Engineer: Which surface of the target, a cinnamoyl-CoA reductase from Caryophyllales, does this 71-residue minibinder cover?

The target sequence is: MILNLINGAETYLNAVLPLVHIHDVAEAHIRAFEIPSAHGRYCLVESVVHHSEIVKVLHKLYPTLQLPNKCADDRALAETYQVSKTRAQSLGIDYIPLEVNLTDTVENLKEKKFFIAFKT

The starting binder is: SREAAKAVVLADIREYAERARENGLEAPTVASITVRRRPDGDLIISAQFVGSGAVLYILDPDDFAELLRSQ

Predicted starting complex, target first:
């Protein structure tokens, strides 16, 4: 959960996270209703990113966020994996990019008044 | 029923989560499950994860019955 990276934590998990914008999920639901031939299981993932990469992107977007600067363990970083986009593309989904997803997430957390840690 | 559809999808997701943990991956937490029915009778089941991805299932009645039996 992205809040765990921006609430003042000192470390990030050695783990990967599959991400998708909530609007893409809503669009896929609409497309599923409209396309009678659509059938089966659809994994809706724009990207699979390590927490370390999420931190890098958040730093670029919000330089004043207090972000973790080291991994929670000393093991090699967990490997990312791929999720096929072919089935989601068959629904006509044009995924919203990660930077927009993260921006919308942070702004939503601000709007809902969650605690967000900024540098002093 | 709507509750039966949610239970089937949750069981499928639990199996996925167990495999993810065995491989050192972060297991997803379900935030919501939505069930809708297309006019042709097929079920559209959407599971959205907390701050993560989603899975969409579009199942005809035979698929739904088969998924139930696999659990």
């Amino acid at each position: 959960m992205i809040l765990n990276l921006i609430n003042g934590a000192e470390t990030y998990l050695n783990a990967v996270l599959p991400l998708v914008h909530i609007h893409d999920v809503a669009e896929a639901h609409i497309r599923a209703f409209e396309i009678p031939s659509a059938h089966g299981r659809y994994c809706l993932v724009e990207s699979v990113v390590h927490h370390s990469e999420i931190v890098k992107v958040l730093h670029k977007l919000y330089p004043t966020l207090q972000l973790p600067n080291k991994c929670a363990d000393d093991r090699a970083l967990a490997e990312t994996y791929q999720v096929s986009k072919t089935r989601a593309q068959s629904l006509g989904i044009d995924y919203i990019p990660l930077e927009v997803n993260l921006t919308d997430t942070v702004e939503n957390l601000k709007e809902k008044k969650f605690f967000i840690a900024f540098k002093t | 029923s709507r509750e039966a559809a949610k239970a089937v999808v949750l069981a499928d997701i639990r199996e996925y989560a167990e495999r993810a943990r065995e491989n050192g991956l972060e297991a997803p937490t379900v935030a919501s499950i939505t069930v809708r029915r297309r006019p042709d009778g097929d079920l559209i089941i959407s599971a959205q994860f907390v701050g993560s991805g989603a899975v969409l299932y579009i199942l005809d009645p035979d698929d739904f019955a088969e998924l139930l039996r696999s659990q």

Analyst: It covers an exposed strand edge around the target's Tyr42, the neighbouring helix that carries His29 and Phe33, the loop joining them, and a stretch around Pro18. The binder's third strand pairs with that edge through backbone hydrogen bonds. The structures, and every verdict on whether binding rises, falls or holds, are computed rather than measured. Each step mutates the template, meaning the best binder so far, and is compared with it.

Engineer: How does binding fare with glycine 53 to valine plus isoleucine 58 to leucine?

Analyst: Predicted binding is impaired. Both positions lie on the third strand. Gly53 makes a backbone hydrogen bond with the target's Pro18, while Ile58 makes one with its Gly40 and nestles among Ala32, Ala38, His39 and Tyr42. The mutant cannot be placed reliably, so neither mutation can be singled out, and the template stays.

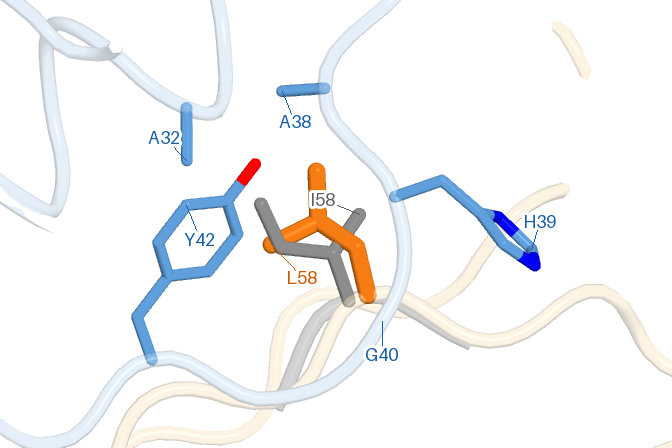
Isoleucine 58 to leucine, with the old side chain gray, the new one orange, and the target's Ala32, Ala38, His39, Gly40 and Tyr42 blue. Each close-up shows one of several predicted models, with close polar atoms joined by dashes; the description keeps to bonds found in a majority of the models.

Engineer: Should I expect tyrosine 57 to phenylalanine, with isoleucine 58 to leucine, to boost binding?

Analyst: No, expect a decline. The binder's Tyr57 rests against the target's Arg41, and phenylalanine keeps the ring but drops the hydroxyl. Again there is no dependable binding geometry. Leu58 is common to both steps, which suggests its different branching fits poorly, though it is never tested alone. Neither mutation is kept.

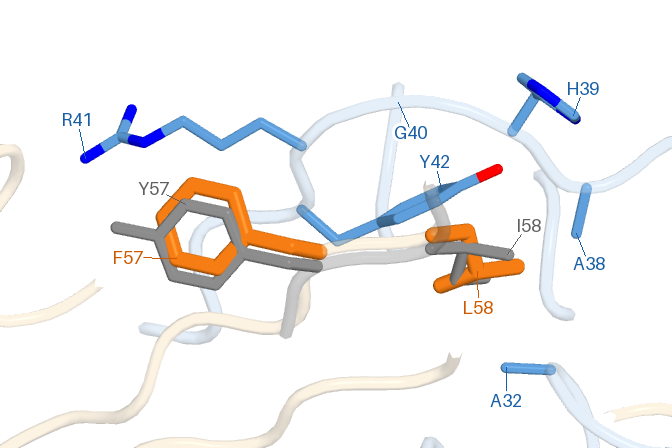
Tyrosine 57 to phenylalanine and isoleucine 58 to leucine, near the target's Ala32, His39, Arg41 and Tyr42.

Engineer: Is binding lost with glutamate 26 to phenylalanine and leucine 56 to phenylalanine?

Analyst: Yes, modelled binding declines, so the template stands. Glu26, in a binder loop, hydrogen-bonds to the target's His51. Leu56 touches the target's Ala28 and pairs its backbone with Tyr42. A ring at 56 might crowd the target's helix, but the mutant's placement is too uncertain to show that, and either mutation could be responsible.

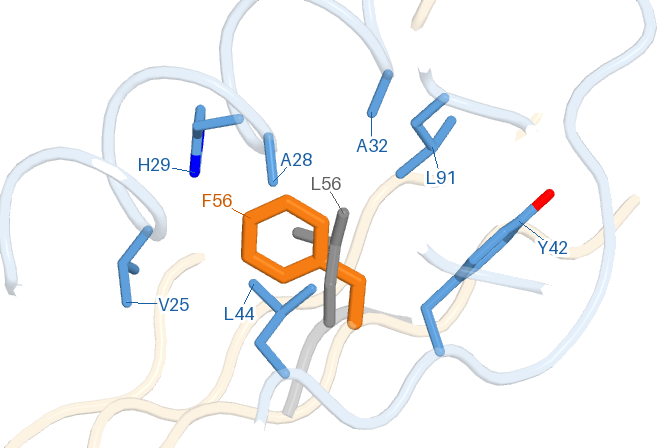
Leucine 56 to phenylalanine, among the target's Val25, Ala28, His29, Ala32, Tyr42 and Leu44.

Engineer: Evaluate the effect of arginine 36 to lysine on affinity.

Analyst: There is no discernible effect on predicted affinity. On the binder's first strand, neither residue makes a lasting contact with the target, and the positive charge is conserved. The template keeps arginine.

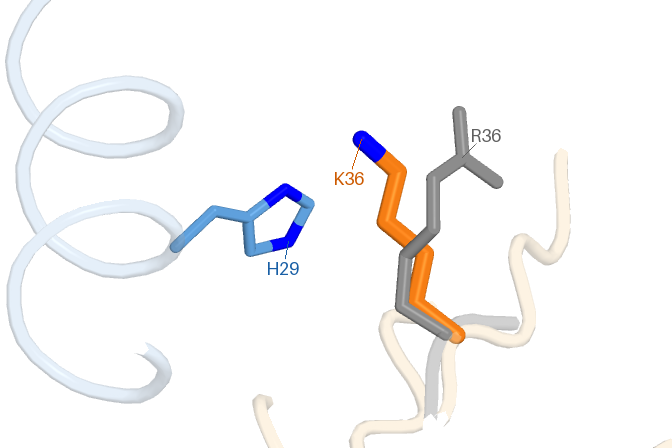
Arginine 36 to lysine, near the target's His29.

Engineer: Characterise the outcome of glutamate 26 to histidine.

Analyst: Computed binding is essentially unchanged. The binder's loop gives up its hydrogen bond to the target's His51, and the new ring lies against the target's Leu17 and Pro18 instead. The trade appears to be even, and Glu26 stays.

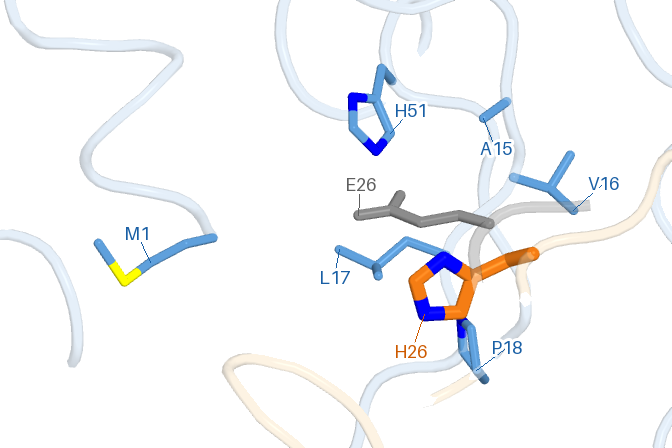
Glutamate 26 to histidine, with the target's Leu17, Pro18 and His51.

Engineer: Should aspartate 12 to threonine, with arginine 38 to isoleucine, strengthen binding?

Analyst: No, a steep decline is predicted. Asp12, on the binder's first helix, only grazes the target's Arg41. Arg38, on the first strand, hydrogen-bonds to the backbone of the target's Ala32, Ile35, Pro36 and Ala38, and leans on Phe33 and Pro36. Isoleucine's side chain cannot donate such bonds, making it the likelier cause, though the pair leaves that open. No convincing complex emerges, and both are dropped.

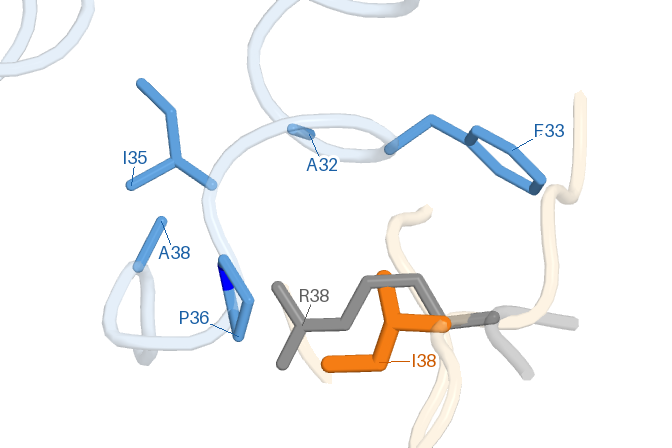
Arginine 38 to isoleucine, with the variant laid onto the earlier design's pose beside the target's Ala32, Phe33, Ile35, Pro36 and Ala38.

Engineer: Does glycine 53 to phenylalanine cost any binding?

Analyst: No, the prediction is a gain, and this becomes the template. Phe53 retains the backbone bond to the target's Pro18 and adds a ring against Pro18, Cys43 and Val45, probably burying nonpolar surface that glycine leaves bare. Elsewhere, the binder's Asp12 settles against the target's Arg41, its Tyr16 hydrogen-bonds to the target's Tyr81, and its Leu25 moves from Tyr81 to Ala15.

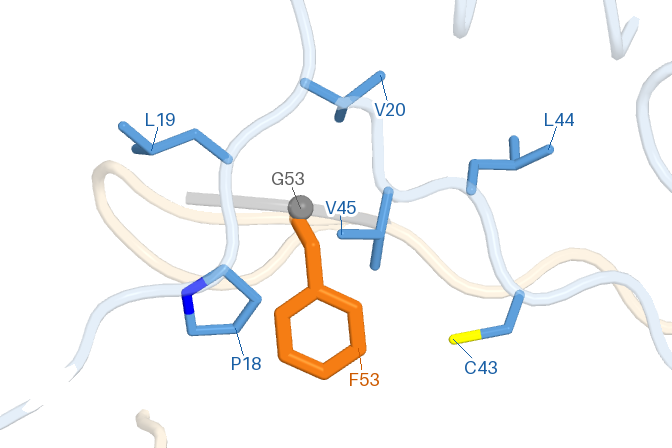
Glycine 53 to phenylalanine, near the target's Pro18, Cys43 and Val45.

Engineer: What does arginine 38 to valine do to affinity?

Analyst: Predicted affinity falls sharply, and the binder has no trustworthy placement. This time the mutation at 38 stands alone. Arginine's guanidinium suits the backbone carbonyls where the target's helix turns into a loop, and short, nonpolar valine cannot serve them. I infer that Arg38 is an anchor, and it stays.

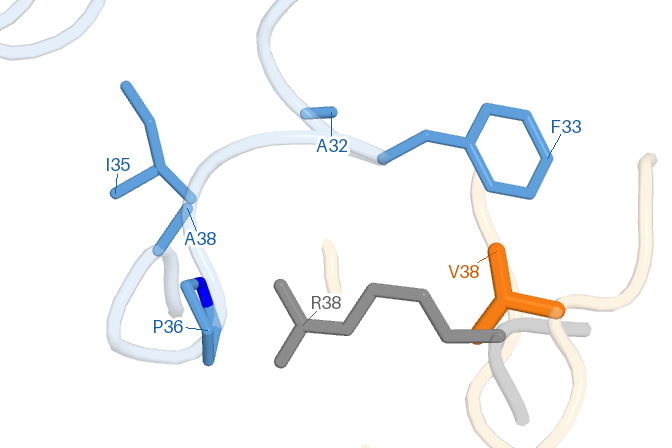
Arginine 38 to valine, beside the target's Ala32, Phe33, Ile35, Pro36 and Ala38.

Engineer: How would you characterise leucine 25 to glutamate?

Analyst: Modelled binding improves, and Glu25 joins the template. Both side chains touch the target's Ala15 from the binder's loop. The binder's Arg36 now meets the target's His29, while its Tyr16 loses the bond to the target's Tyr81. These shifts offer no clear explanation for the gain.

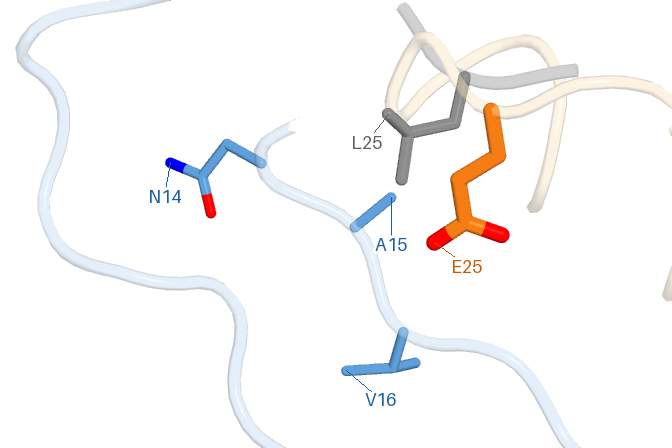
Leucine 25 to glutamate, next to the target's Asn14, Ala15 and Val16.

Engineer: Is a boost likely from phenylalanine 53 to aspartate?

Analyst: No, expect a large drop, so Phe53 remains. Asp53 keeps the backbone bond to the target's Pro18 and still touches Pro18 and Val45, but no longer Cys43. The binder's Ser46 gains a hydrogen bond to the target's His29, while its Asp12, Glu25 and Leu56 each lose contact with a partner. A carboxylate is presumably costly to bury on this nonpolar patch.

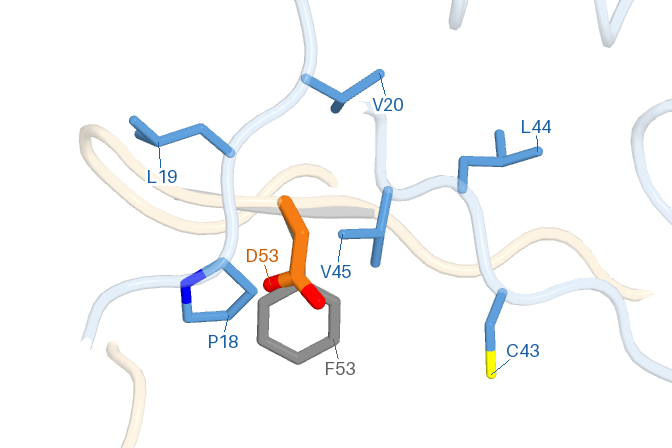
Phenylalanine 53 to aspartate, near the target's Pro18, Cys43 and Val45.

Engineer: Is binding lost with glutamate 26 to asparagine and phenylalanine 53 to isoleucine?

Analyst: Yes, predicted binding declines heavily, and the template holds. The binder's Glu26 now hydrogen-bonds to the target's Asn4, whereas Asn26 finds no stable partner. Ile53 touches the target's Pro18 and Val45 but misses Cys43, and both it and the binder's Ser52 lose their bonds to Pro18's backbone. A side chain branched so near the backbone may disturb that pairing, though Asn26 could contribute to the decline.

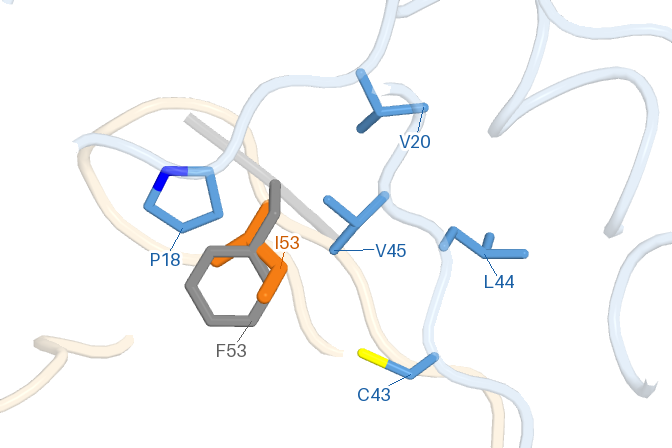
Phenylalanine 53 to isoleucine, with the target's Pro18, Cys43 and Val45.

Engineer: Evaluate serine 46 to threonine together with glycine 51 to asparagine.

Analyst: Computed affinity stays about level, so neither is adopted. On the binder's second strand, Ser46 only brushes the target's Val25 and His29, while Thr46 hydrogen-bonds to His29 and sits against it. The binder's Leu56, however, loses touch with that histidine, which may offset this. Loop position 51 merely skims the target with either residue.

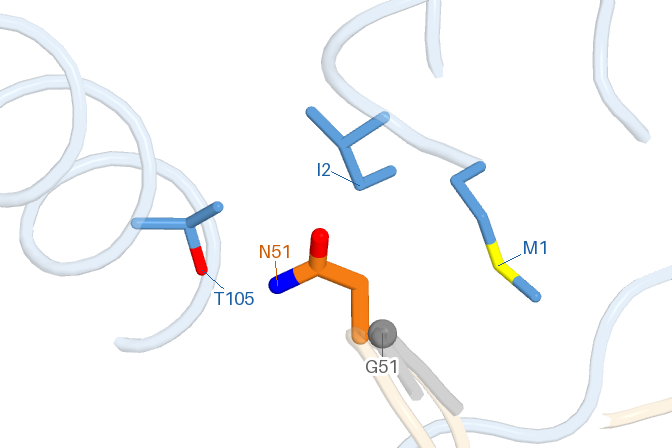
Glycine 51 to asparagine, near the target's Met1, Ile2 and Thr105.

Engineer: Characterise binding after valine 55 to methionine and aspartate 63 to glutamate.

Analyst: It is predicted to improve, and both enter the template. On the third strand, Met55 keeps valine's contact with the target's Arg41 and extends to Cys43. On the second helix, Glu63 touches and hydrogen-bonds to the target's His39, where Asp63 has no steady partner. The binder's Ser46 also bonds to the target's His29. Extra reach plausibly helps at both mutated positions, but their contributions cannot be separated.

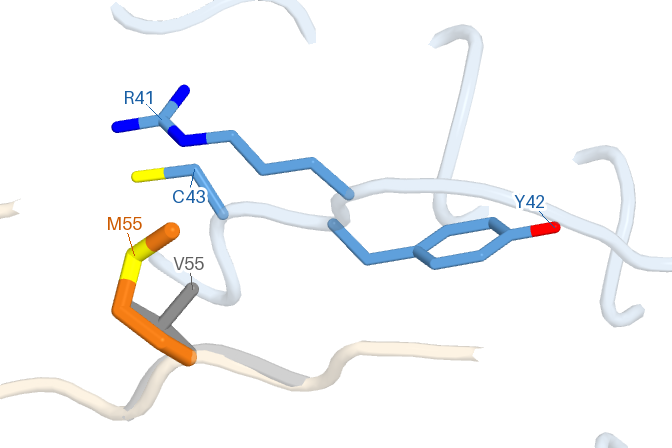
Valine 55 to methionine, alongside the target's Arg41, Tyr42 and Cys43.

Engineer: Should I expect more binding from aspartate 12 to glycine with leucine 56 to lysine?

Analyst: No, expect far less. In this template, the binder's Asp12 forms a salt bridge with the target's Arg41, and its Leu56 lies among the target's Ala28, His29, Ala32 and Tyr42, backbone-paired with the last. The mutant binds in a different orientation, with neither new residue holding a contact. Removing the salt bridge and putting a charge in a largely nonpolar site could each be responsible. Both are discarded.

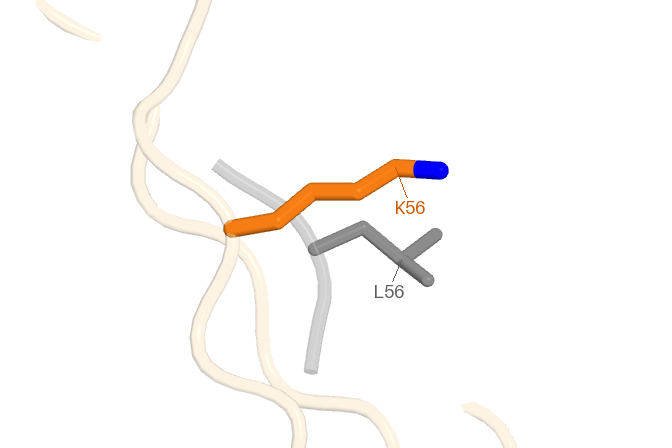
Leucine 56 to lysine, with the old binder laid onto the new pose and no target residue close enough to draw.

Engineer: Does binding suffer with aspartate 12 to asparagine and phenylalanine 53 to leucine?

Analyst: Yes, modelled binding drops steeply, leaving the template in place. Uncharged Asn12 cannot form the salt bridge and loses its hold on the target's Arg41. Leu53 still touches the target's Pro18 and Val45 but lacks the backbone bond to Pro18, as with isoleucine. Nonpolar character alone may be insufficient at 53, although the lost charge confounds that reading.

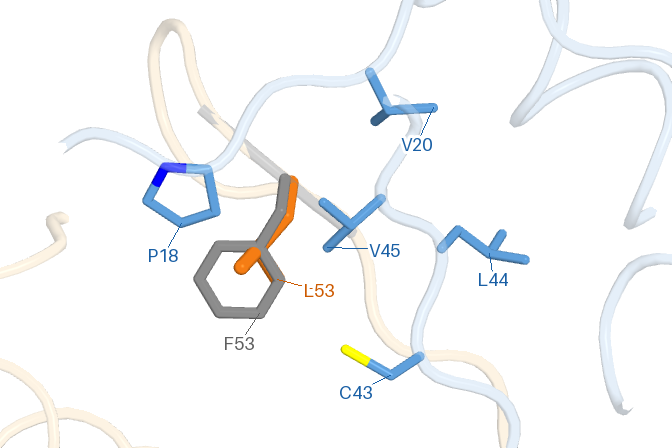
Phenylalanine 53 to leucine, near the target's Pro18, Cys43 and Val45.

Engineer: What is the effect of arginine 36 to alanine on affinity?

Analyst: Little or none is predicted. The binder's Arg36 rests on the target's His29, whereas Ala36 touches the target's Phe33, and the binder's Leu56 slips off the target's Ala32. With lysine also tolerated, this position seems permissive. Arg36 stays.

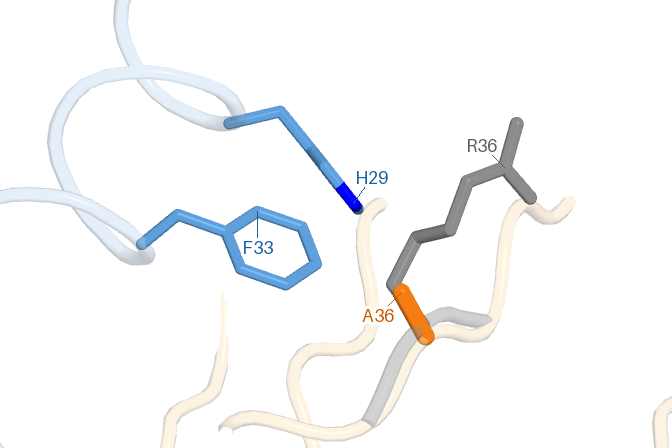
Arginine 36 to alanine, beside the target's His29 and Phe33.

Engineer: Characterise the outcome of serine 46 to threonine with alanine 54 to glycine.

Analyst: Predicted binding improves, and both are kept. Thr46 preserves the hydrogen bond to the target's His29 and fits more closely against it. Gly54 gives up alanine's side-chain contacts with the target's Val25 and Leu44 but keeps the backbone bond to Leu44. The binder's Gln48 reaches the target's Ile22, while its Phe53 and Leu56 lose touch with Val45 and His29 respectively. Removing a methyl may let the sheet reseat. Thr46 brings no net gain in its earlier pairing, but the template differs, so neither mutation earns sole credit.

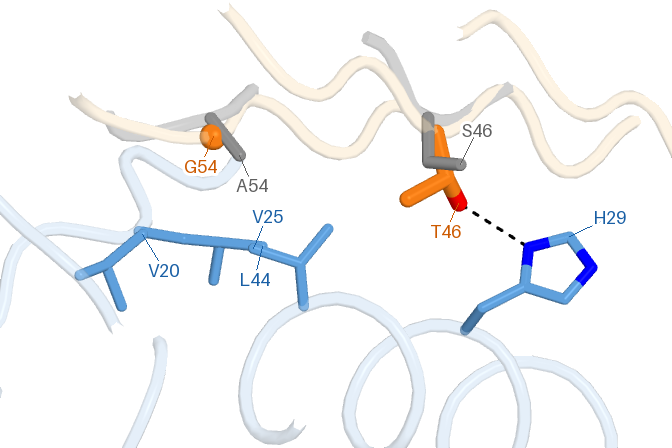
Serine 46 to threonine and alanine 54 to glycine, with the target's Val20, Val25, His29 and Leu44.

Engineer: Which design comes out best overall?

Analyst: This one, carrying Glu25, Thr46, Phe53, Gly54, Met55 and Glu63. Its predicted binding is far better than the starting binder's, and its interface is modelled with confidence.

Its sequence is: SREAAKAVVLADIREYAERARENGEEAPTVASITVRRRPDGDLIITAQFVGSFGMLYILDPDEFAELLRSQ

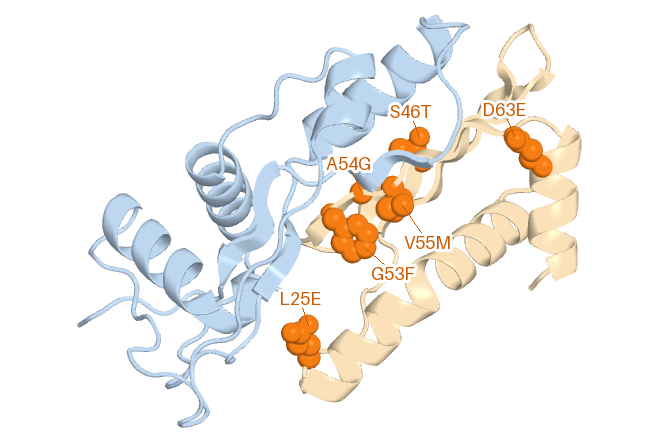
The final complex, with the target pale blue, the binder pale orange, and side chains that differ from the start as orange spheres.

Engineer: So what does this target want from a binder?

Analyst: The predictions favor a strand whose backbone, at binder positions 53, 54, 56 and 58, pairs with the target's Pro18, Leu44, Tyr42 and Gly40. The clearest side-chain preferences are an aromatic ring at 53, over the target's Pro18, and arginine at 38, bonding to the backbone where the target's helix ends.

With less certainty, since the evidence comes from paired mutations, they favor nonpolar Leu56 and Ile58 against that helix, Asp12 opposite the target's Arg41, Met55 reaching its Cys43, Glu63 reaching its His39, and Thr46 at its His29 together with a small Gly54. Glutamate beats leucine at binder position 25 for unclear reasons, while 36 tolerates lysine or alanine and 26 tolerates histidine.

They argue against short nonpolar residues at 38 and aspartate at 53. More tentatively, they also disfavor aliphatic residues at 53, a charge or ring at 56, leucine at 58, and removing the negative charge at 12.